# Substitutions in a nanobody against a Thorarchaeota zinc ribbon protein

The target was the ChsH2 rubredoxin-like zinc ribbon domain-containing protein of a Thorarchaeota archaeon, or possibly one domain of it: MSNIRIKASKCQECDKVIVPPRDLCPYCRHKSTGTNLIELRNEGEVLSFTELHKPPEGFNSPLKMALVKLEYDAVVLCLGAEDFNSQVEIGSLVNLTYDSEGRVRFSLE

The starting binder was a 120-residue nanobody (VHH): QVQLQESGGGLVQPGGSLRLSCAASGSTSSIAAMGWYRQDPGKGRELVALIINFDTTLYAGSVKGRFTISRDNAKNTVYLEMSSLKPEDTAVYYCNAITRTRSGKLKDFWGQGTQVTVSS

Backbone model:
């Protein structure tokens, strides 16, 4: 059974891995087409989290958000899964998925 | 340290359009998300639109289909294009940036706000 893969890019200049994939590396702050597309495992670790207590319609309240570290030290800000009702802590192990609108979501492993 | 400067607010008639801009300066490489909140007198701030990781968007249900958030990463500027404006959209609109610190912690920064008034 294939696992969800997280799309990313790798900067050809500084080798940093960026999620979501980008043509312009935010760390090098300059041009150009210096990134390669890659895919990452969807497993990650929570570095920090926050909550939106008045989220948009159609989202759980509070809407949990987490900064998640993936392989190659890639870091992405994610939303809690649509049915997420668990506590999240720094160090929590999570799996990332894409929702129907292409947003990155996390759930506890 | 991120500083946010809003512009583009004003008075419009119902059905009209406005474009809000928010320019970020300072430690902008630490920005993980930018967005717009609004506040009626006597109420708390409510999310209007948020752009996460430079391209993932969220919208309040009351504005979805009418407002569009976008980001020009080269200028570190976020825009809110508002159309089909209603009197209910009258509020002070605040730009927000969510940043990450070197220790991985999240912090919010806010602009001073820009007034949008939708009135006959």

The site combined largely hydrophobic target strands, including F49, T50, M65, L67, V75 and L77, with loops bearing P20, R22, Y27, P56 and F59. The nanobody's CDR3 lay against the strands, CDR1 met target L77, and CDR2 reached both strands and loops. Numbering is sequential along each chain and follows no antibody scheme.

Each round altered the best design so far, called the parent, and was compared with it. All structures and outcomes are predictions from a model, without experimental testing.

## Round 1: F54Y and G104S

Binder F54 in CDR2 rested on target R22, and the backbone of G104 in CDR3 hydrogen-bonded to target S48. Together, F54Y and G104S were predicted to be beneficial, and the variant became the parent.

Both interactions persisted, while S104 reached target L47 and binder L106 gained target L77. Extra CDR3 packing may explain the gain, although neither substitution was tested alone.

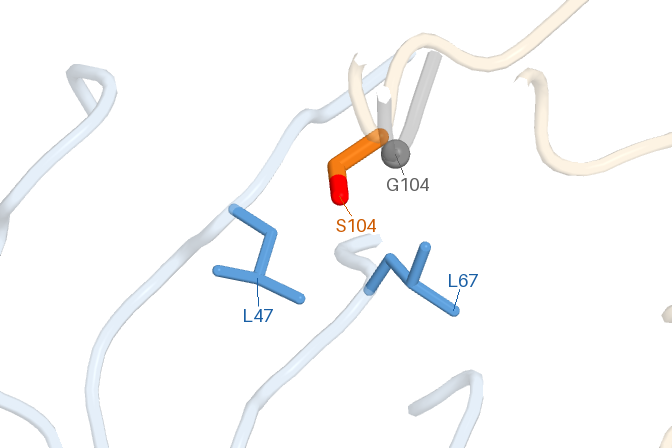
G104S beside target L47 and L67, with the old residue in gray, the new side chain in orange and target residues in blue. Each close-up shows one of several predicted models, with close polar atoms joined by dashes; the discussion ignores those that don't recur across predictions.

## Round 2: T56E and L58A

In CDR2, T56 lay against target R103, and L58 against target P56 and F59. With T56E and L58A the modelled interface deteriorated, so the parent was kept.

The nanobody shifted, gaining contacts such as binder Y37 with target H53, but losing that of framework L47 with target P56. E56 only grazed target P20, forming no salt bridge with R103, and A58 left the P56 and F59 patch. Lost hydrophobic packing plausibly contributed.

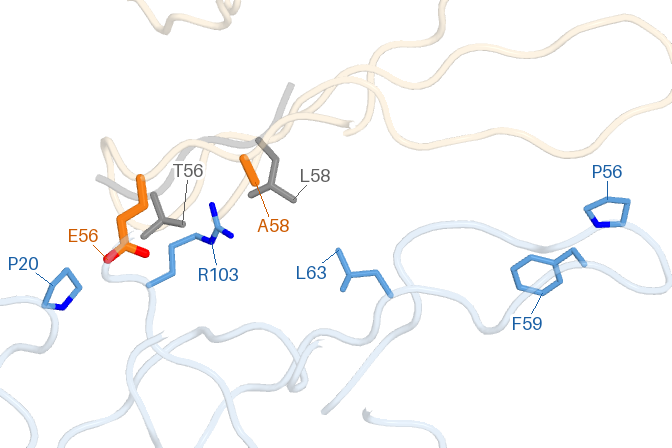
L58A and T56E with target P20, P56, F59, L63 and R103.

## Round 3: R100E and L106A

In the parent's CDR3, R100 touched target L67, while L106 spanned target S48, F49, T50, L67 and L77. The variant carrying R100E and L106A was less likely to bind, by the model, and was dropped.

In a shifted pose, E100 hydrogen-bonded to target Y27 and touched V75, while A106 made only a backbone hydrogen bond with target F49. Binder S104 lost its contacts. The new polar bonds apparently did not compensate for the lost packing.

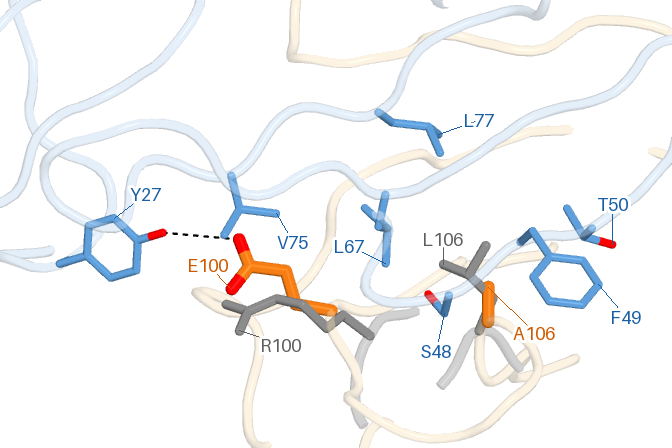
L106A and R100E with target Y27, F49, T50, L67, V75 and L77.

## Round 4: Y54N and R100W

Y54N removed the ring lying on target R22, and R100W put a bulky ring where arginine met target L67. The pair was predicted to be strongly deleterious and was discarded.

The nanobody could not be placed reliably, so no contacts explain the result. Lost packing at position 54 and crowding at position 100 are both possible.

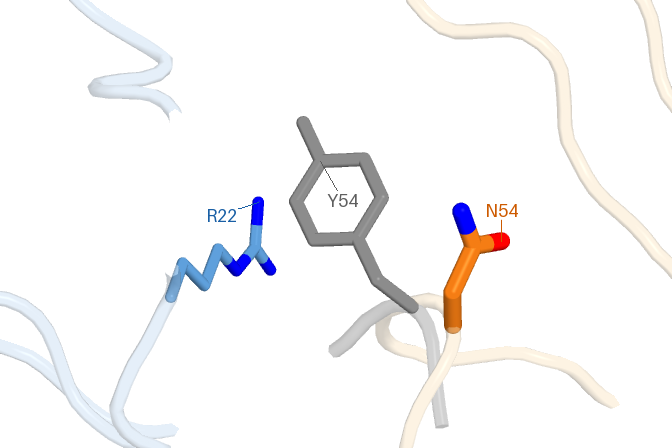
Y54N beside target R22.

## Round 5: L58I

L58I moved the branch point of the side chain covering target P56 and F59. It was predicted to be neutral, and the parent stayed.

I58 retained both partners and also reached target L79. This patch seemed to accept either aliphatic shape, with no evident benefit from the added contact.

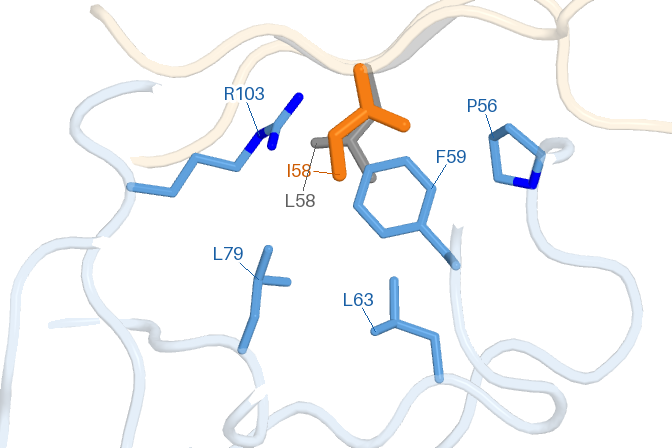
L58I with target P56, F59, L63, L79 and R103.

## Round 6: Y54F and S104L

Y54F removed the hydroxyl from the ring on target R22, while S104L enlarged the residue touching target L47 and S48. By the model, the variant was about as likely to bind as the parent, which was retained.

F54 kept target R22 and added P26, and L104 reproduced the serine's contacts. The tolerance may reflect interactions that needed neither hydroxyl: ring packing at position 54 and a backbone hydrogen bond at position 104.

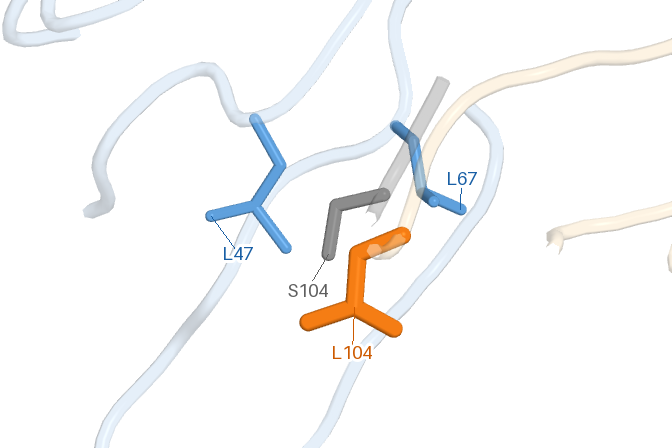
S104L beside target L47 and L67.

## Round 7: R100K and L106Y

R100K preserved the positive charge next to target L67, and L106Y made the residue lying across target F49, T50, L67 and L77 aromatic. The modelled interface deteriorated sharply, and both substitutions were set aside.

No dependable binding geometry emerged. Tyrosine may have been too large for the space leucine occupied, although a contribution from lysine cannot be excluded.

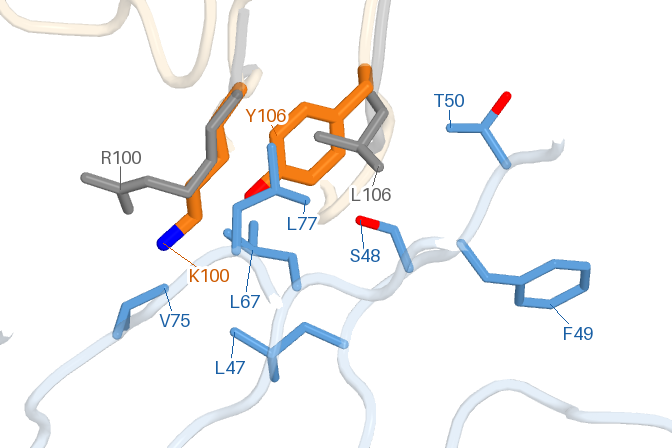
L106Y and R100K laid onto the parent's pose, with target F49, T50, L67, V75 and L77.

## Round 8: Y59F

Binder Y59 in CDR2 only brushed target P56. Removing its hydroxyl through Y59F left the modelled interface essentially unchanged, and the parent kept its tyrosine.

The phenylalanine remained just as peripheral, which probably explains the lack of effect.

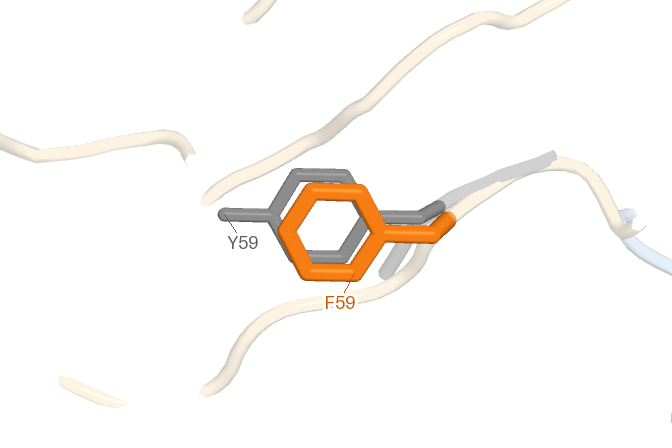
Y59F, with no target residue near enough to be drawn.

## Round 9: L58A and R100E

L58A shortened the side chain on target P56 and F59, while R100E reversed the charge beside target L67. This combination was predicted to be deleterious and was not carried forward.

E100 still touched target L67, whereas A58 kept target F59 but lost P56. Reduced coverage of that loop is a plausible cause, as in round 2, but it was not separated from the charge reversal.

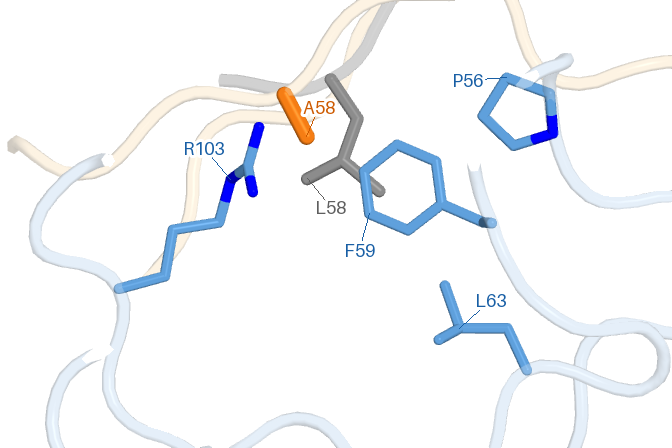
L58A with target P56, F59, L63 and R103.

## Round 10: L58F

L58F exchanged the leucine on target P56 and F59 for a larger, flat side chain. The model rated the variant less likely to bind, so leucine stayed.

F58 met target F59 and L79 but no longer P56. Contacts gained elsewhere, including binder A60 with target P56, did not offset the change. Taken with L58I, this suggests that aliphatic shape mattered here beyond hydrophobicity alone.

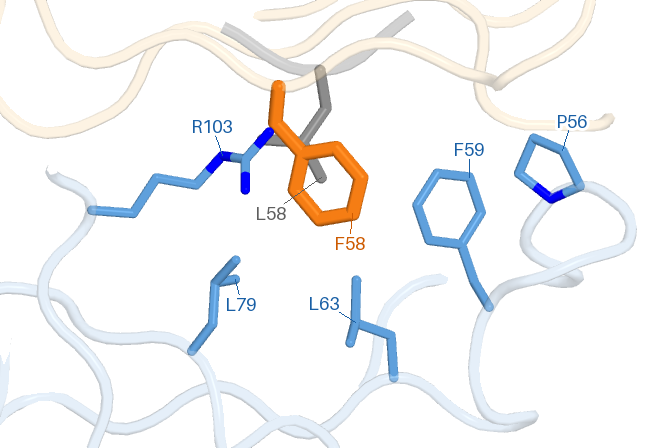
L58F with target P56, F59, L63, L79 and R103.

## Round 11: L106A

L106A, this time alone, truncated the side chain spanning target S48, F49, T50, L67 and L77. The variant was far less likely to bind, by the model, and was rejected.

Its position on the target was uncertain, suggesting that the leucine had anchored CDR3 to the hydrophobic strands. The loss was milder alongside R100E in round 3, perhaps because that variant found an alternative pose.

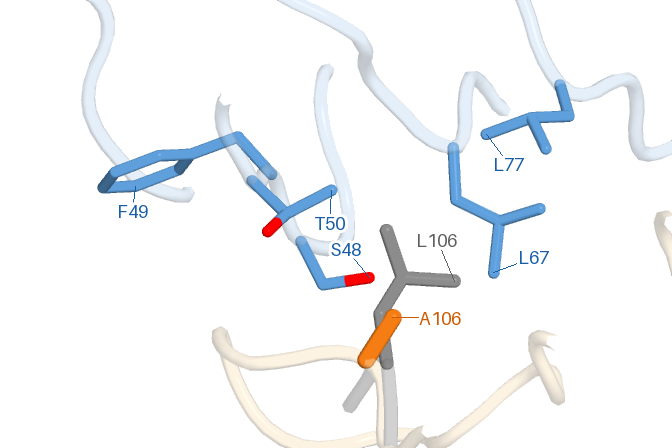
L106A laid onto the parent's pose, with target S48, F49, T50, L67 and L77.

## Round 12: R100Y and L106V

R100Y placed a ring at the contact with target L67, and L106V shortened the leucine on target F49, T50 and their neighbours. The net effect was predicted to be neutral, leaving the parent in place.

V106 touched only target S48, with a backbone hydrogen bond. Y100, however, lay on target L67 and V75 and hydrogen-bonded to Y27, which binder S29 also reached. Gains around position 100 may have balanced losses at position 106.

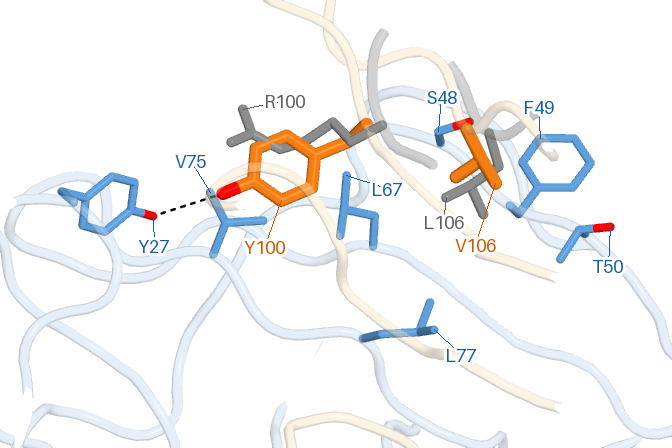
L106V and R100Y with target Y27, S48, F49, T50, L67 and V75.

## Round 13: A32L

A32L extended a small CDR1 side chain that rested on target L77. The modelled interface improved, and this variant became the parent.

L32 bridged target L67 and L77, and binder R100 gained target V75. The backbone hydrogen bond to target S48 passed from binder S104 to L106. Leucine probably filled space over hydrophobic surface that alanine had left uncovered.

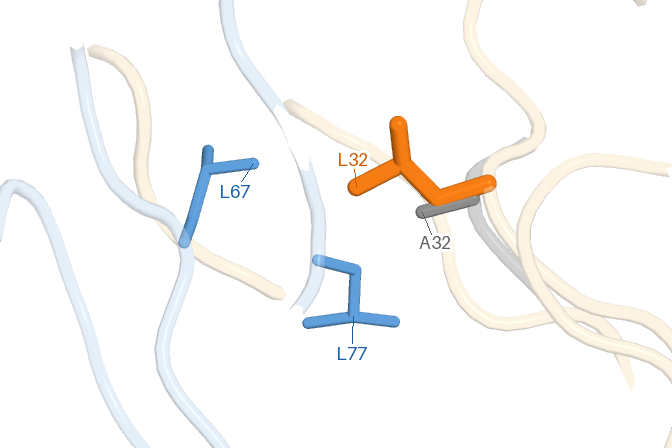
A32L beside target L67 and L77.

## Round 14: A33W and L50Y

Binder A33 in CDR1 scarcely reached target L77, and L50 in CDR2 only skimmed target L52 and M65. Enlarging both through A33W and L50Y was predicted to be highly deleterious, and the parent was kept.

The model gave no trustworthy arrangement of the complex. The rings may have crowded the interface or disturbed the nanobody's own packing, but neither could be singled out.

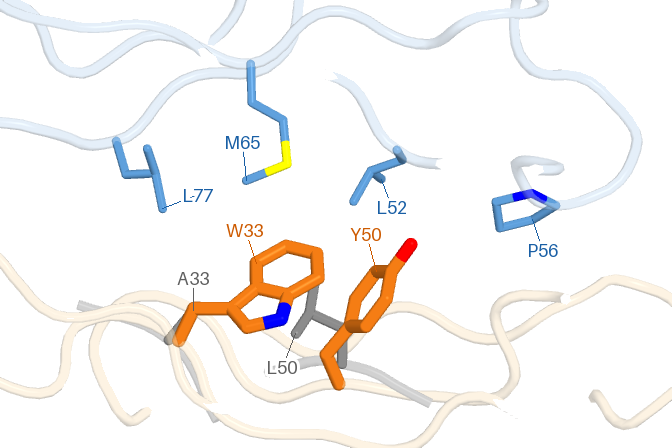
A33W and L50Y with target L52, P56, M65 and L77.

## Round 15: I98M and S104D

In CDR3, I98 made marginal contact with target M65, and S104 leaned on target L47. With I98M and S104D, the design was more likely to bind, by the model, and it replaced the parent.

M98 settled against target T50 and M65, while D104 kept target L47. The longer, flexible methionine may have closed a gap that branched isoleucine could not, although its effect was not isolated from that of aspartate.

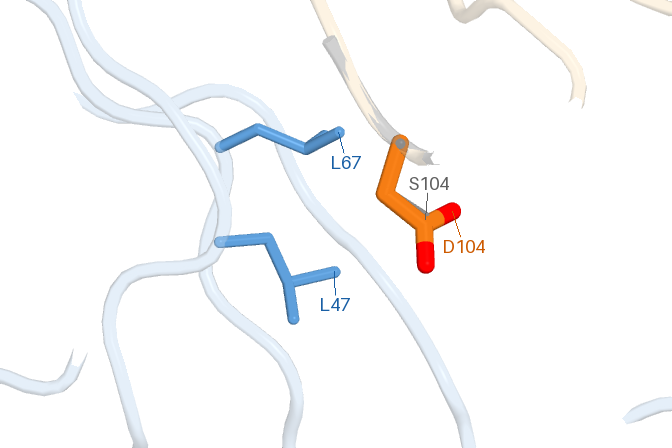
S104D beside target L47 and L67.

## Round 16: R100P and D104Q

R100P replaced the long side chain on target L67 and V75, and D104Q removed the charge next to target L47. The modelled interface deteriorated, and neither was adopted.

Q104 kept target L47, but P100 hardly reached target L67, and binder L106 lost target T50. Proline's short reach and constrained backbone may have loosened CDR3 packing, though glutamine could also have contributed.

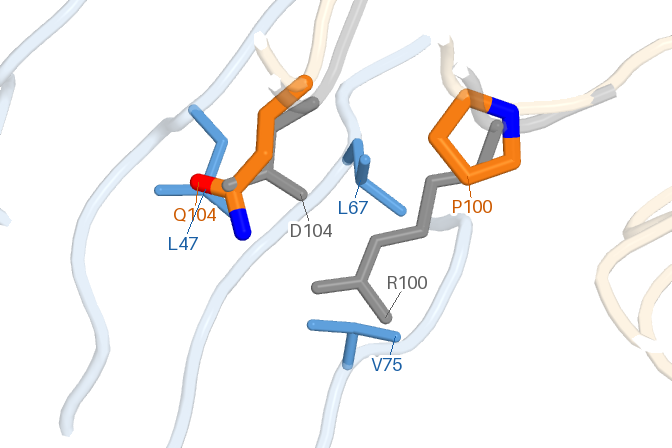
D104Q and R100P with target L47, L67 and V75.

## Round 17: R100M and D104R

R100M placed a long, uncharged chain where arginine met target L67 and V75, while D104R reversed the charge beside target L47. The pair was predicted to be neutral, so the parent stood.

M100 retained only target L67, and binder S29 lost target Y27. R104 kept target L47 and formed a salt bridge with target D73, but also approached the positive target K69. Attraction and repulsion may have roughly cancelled.

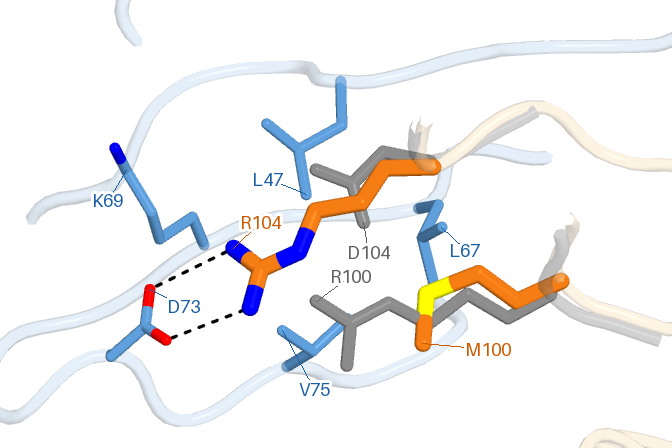
D104R and R100M with target L47, L67, K69, D73 and V75.

## Round 18: D55E and T56S

In CDR2, D55E lengthened a residue at the fringe of target P20, and T56S removed a methyl group beside target R103. The modelled interface held steady, and the parent was retained.

E55 now rested on target P20, S56 kept target R103, and the backbone of binder T57 hydrogen-bonded to that arginine. The contacts do not explain why these additions brought no benefit.

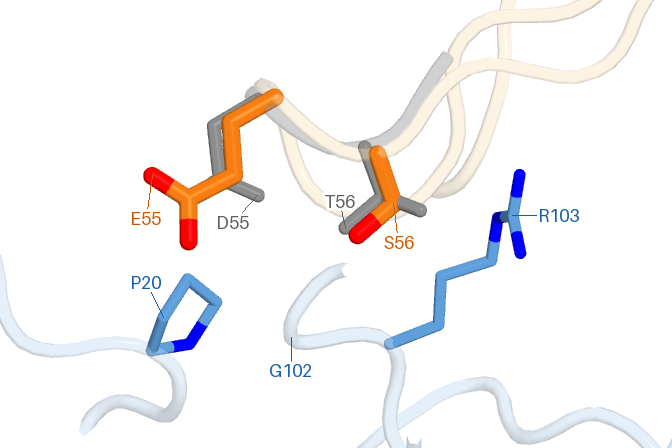
T56S and D55E with target P20, G102 and R103.

## The final design

The best design overall came from round 15: QVQLQESGGGLVQPGGSLRLSCAASGSTSSILAMGWYRQDPGKGRELVALIINYDTTLYAGSVKGRFTISRDNAKNTVYLEMSSLKPEDTAVYYCNAMTRTRSDKLKDFWGQGTQVTVSS

It differed from the start by A32L, F54Y, I98M and G104D, the last by way of serine. By the model, it was far more likely to bind than the starting nanobody, although confidence in its predicted interface was moderate.

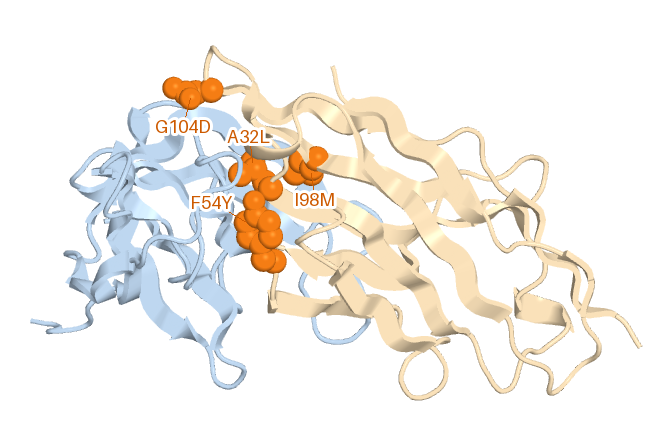
The whole final complex, with the target in pale blue, the binder in pale orange and side chains that differ from the start as orange spheres.

## What the target favors in a binder

The predictions favor fitted, nonpolar side chains over the target's strands. Binder L106 covered target F49, T50 and L67, and binder L32 joined target L67 and L77; single substitutions supported leucine over alanine at both positions. Binder M98 extended this coverage to target M65, with evidence only from a paired change. On target P56 and F59, the model favors leucine or isoleucine at binder position 58.

Around this core, either phenylalanine or tyrosine at binder position 54 suited target R22, while binder N53 hydrogen-bonded to the backbone of target L77. Binder position 100 accommodated arginine, tyrosine or methionine against target L67, and position 104 accepted varied sizes and either charge, although both were varied only in pairs.

The predictions disfavor alanine at binder position 106 and phenylalanine at 58. Paired changes also argue, less directly, against alanine at 58, tyrosine at 106, asparagine at 54, glutamate at 56, large rings at 33 and 50 together, and proline, glutamate, tryptophan or lysine at 100. Overall, they favor preserving the aliphatic anchors and filling the hydrophobic space beside them with side chains of moderate size.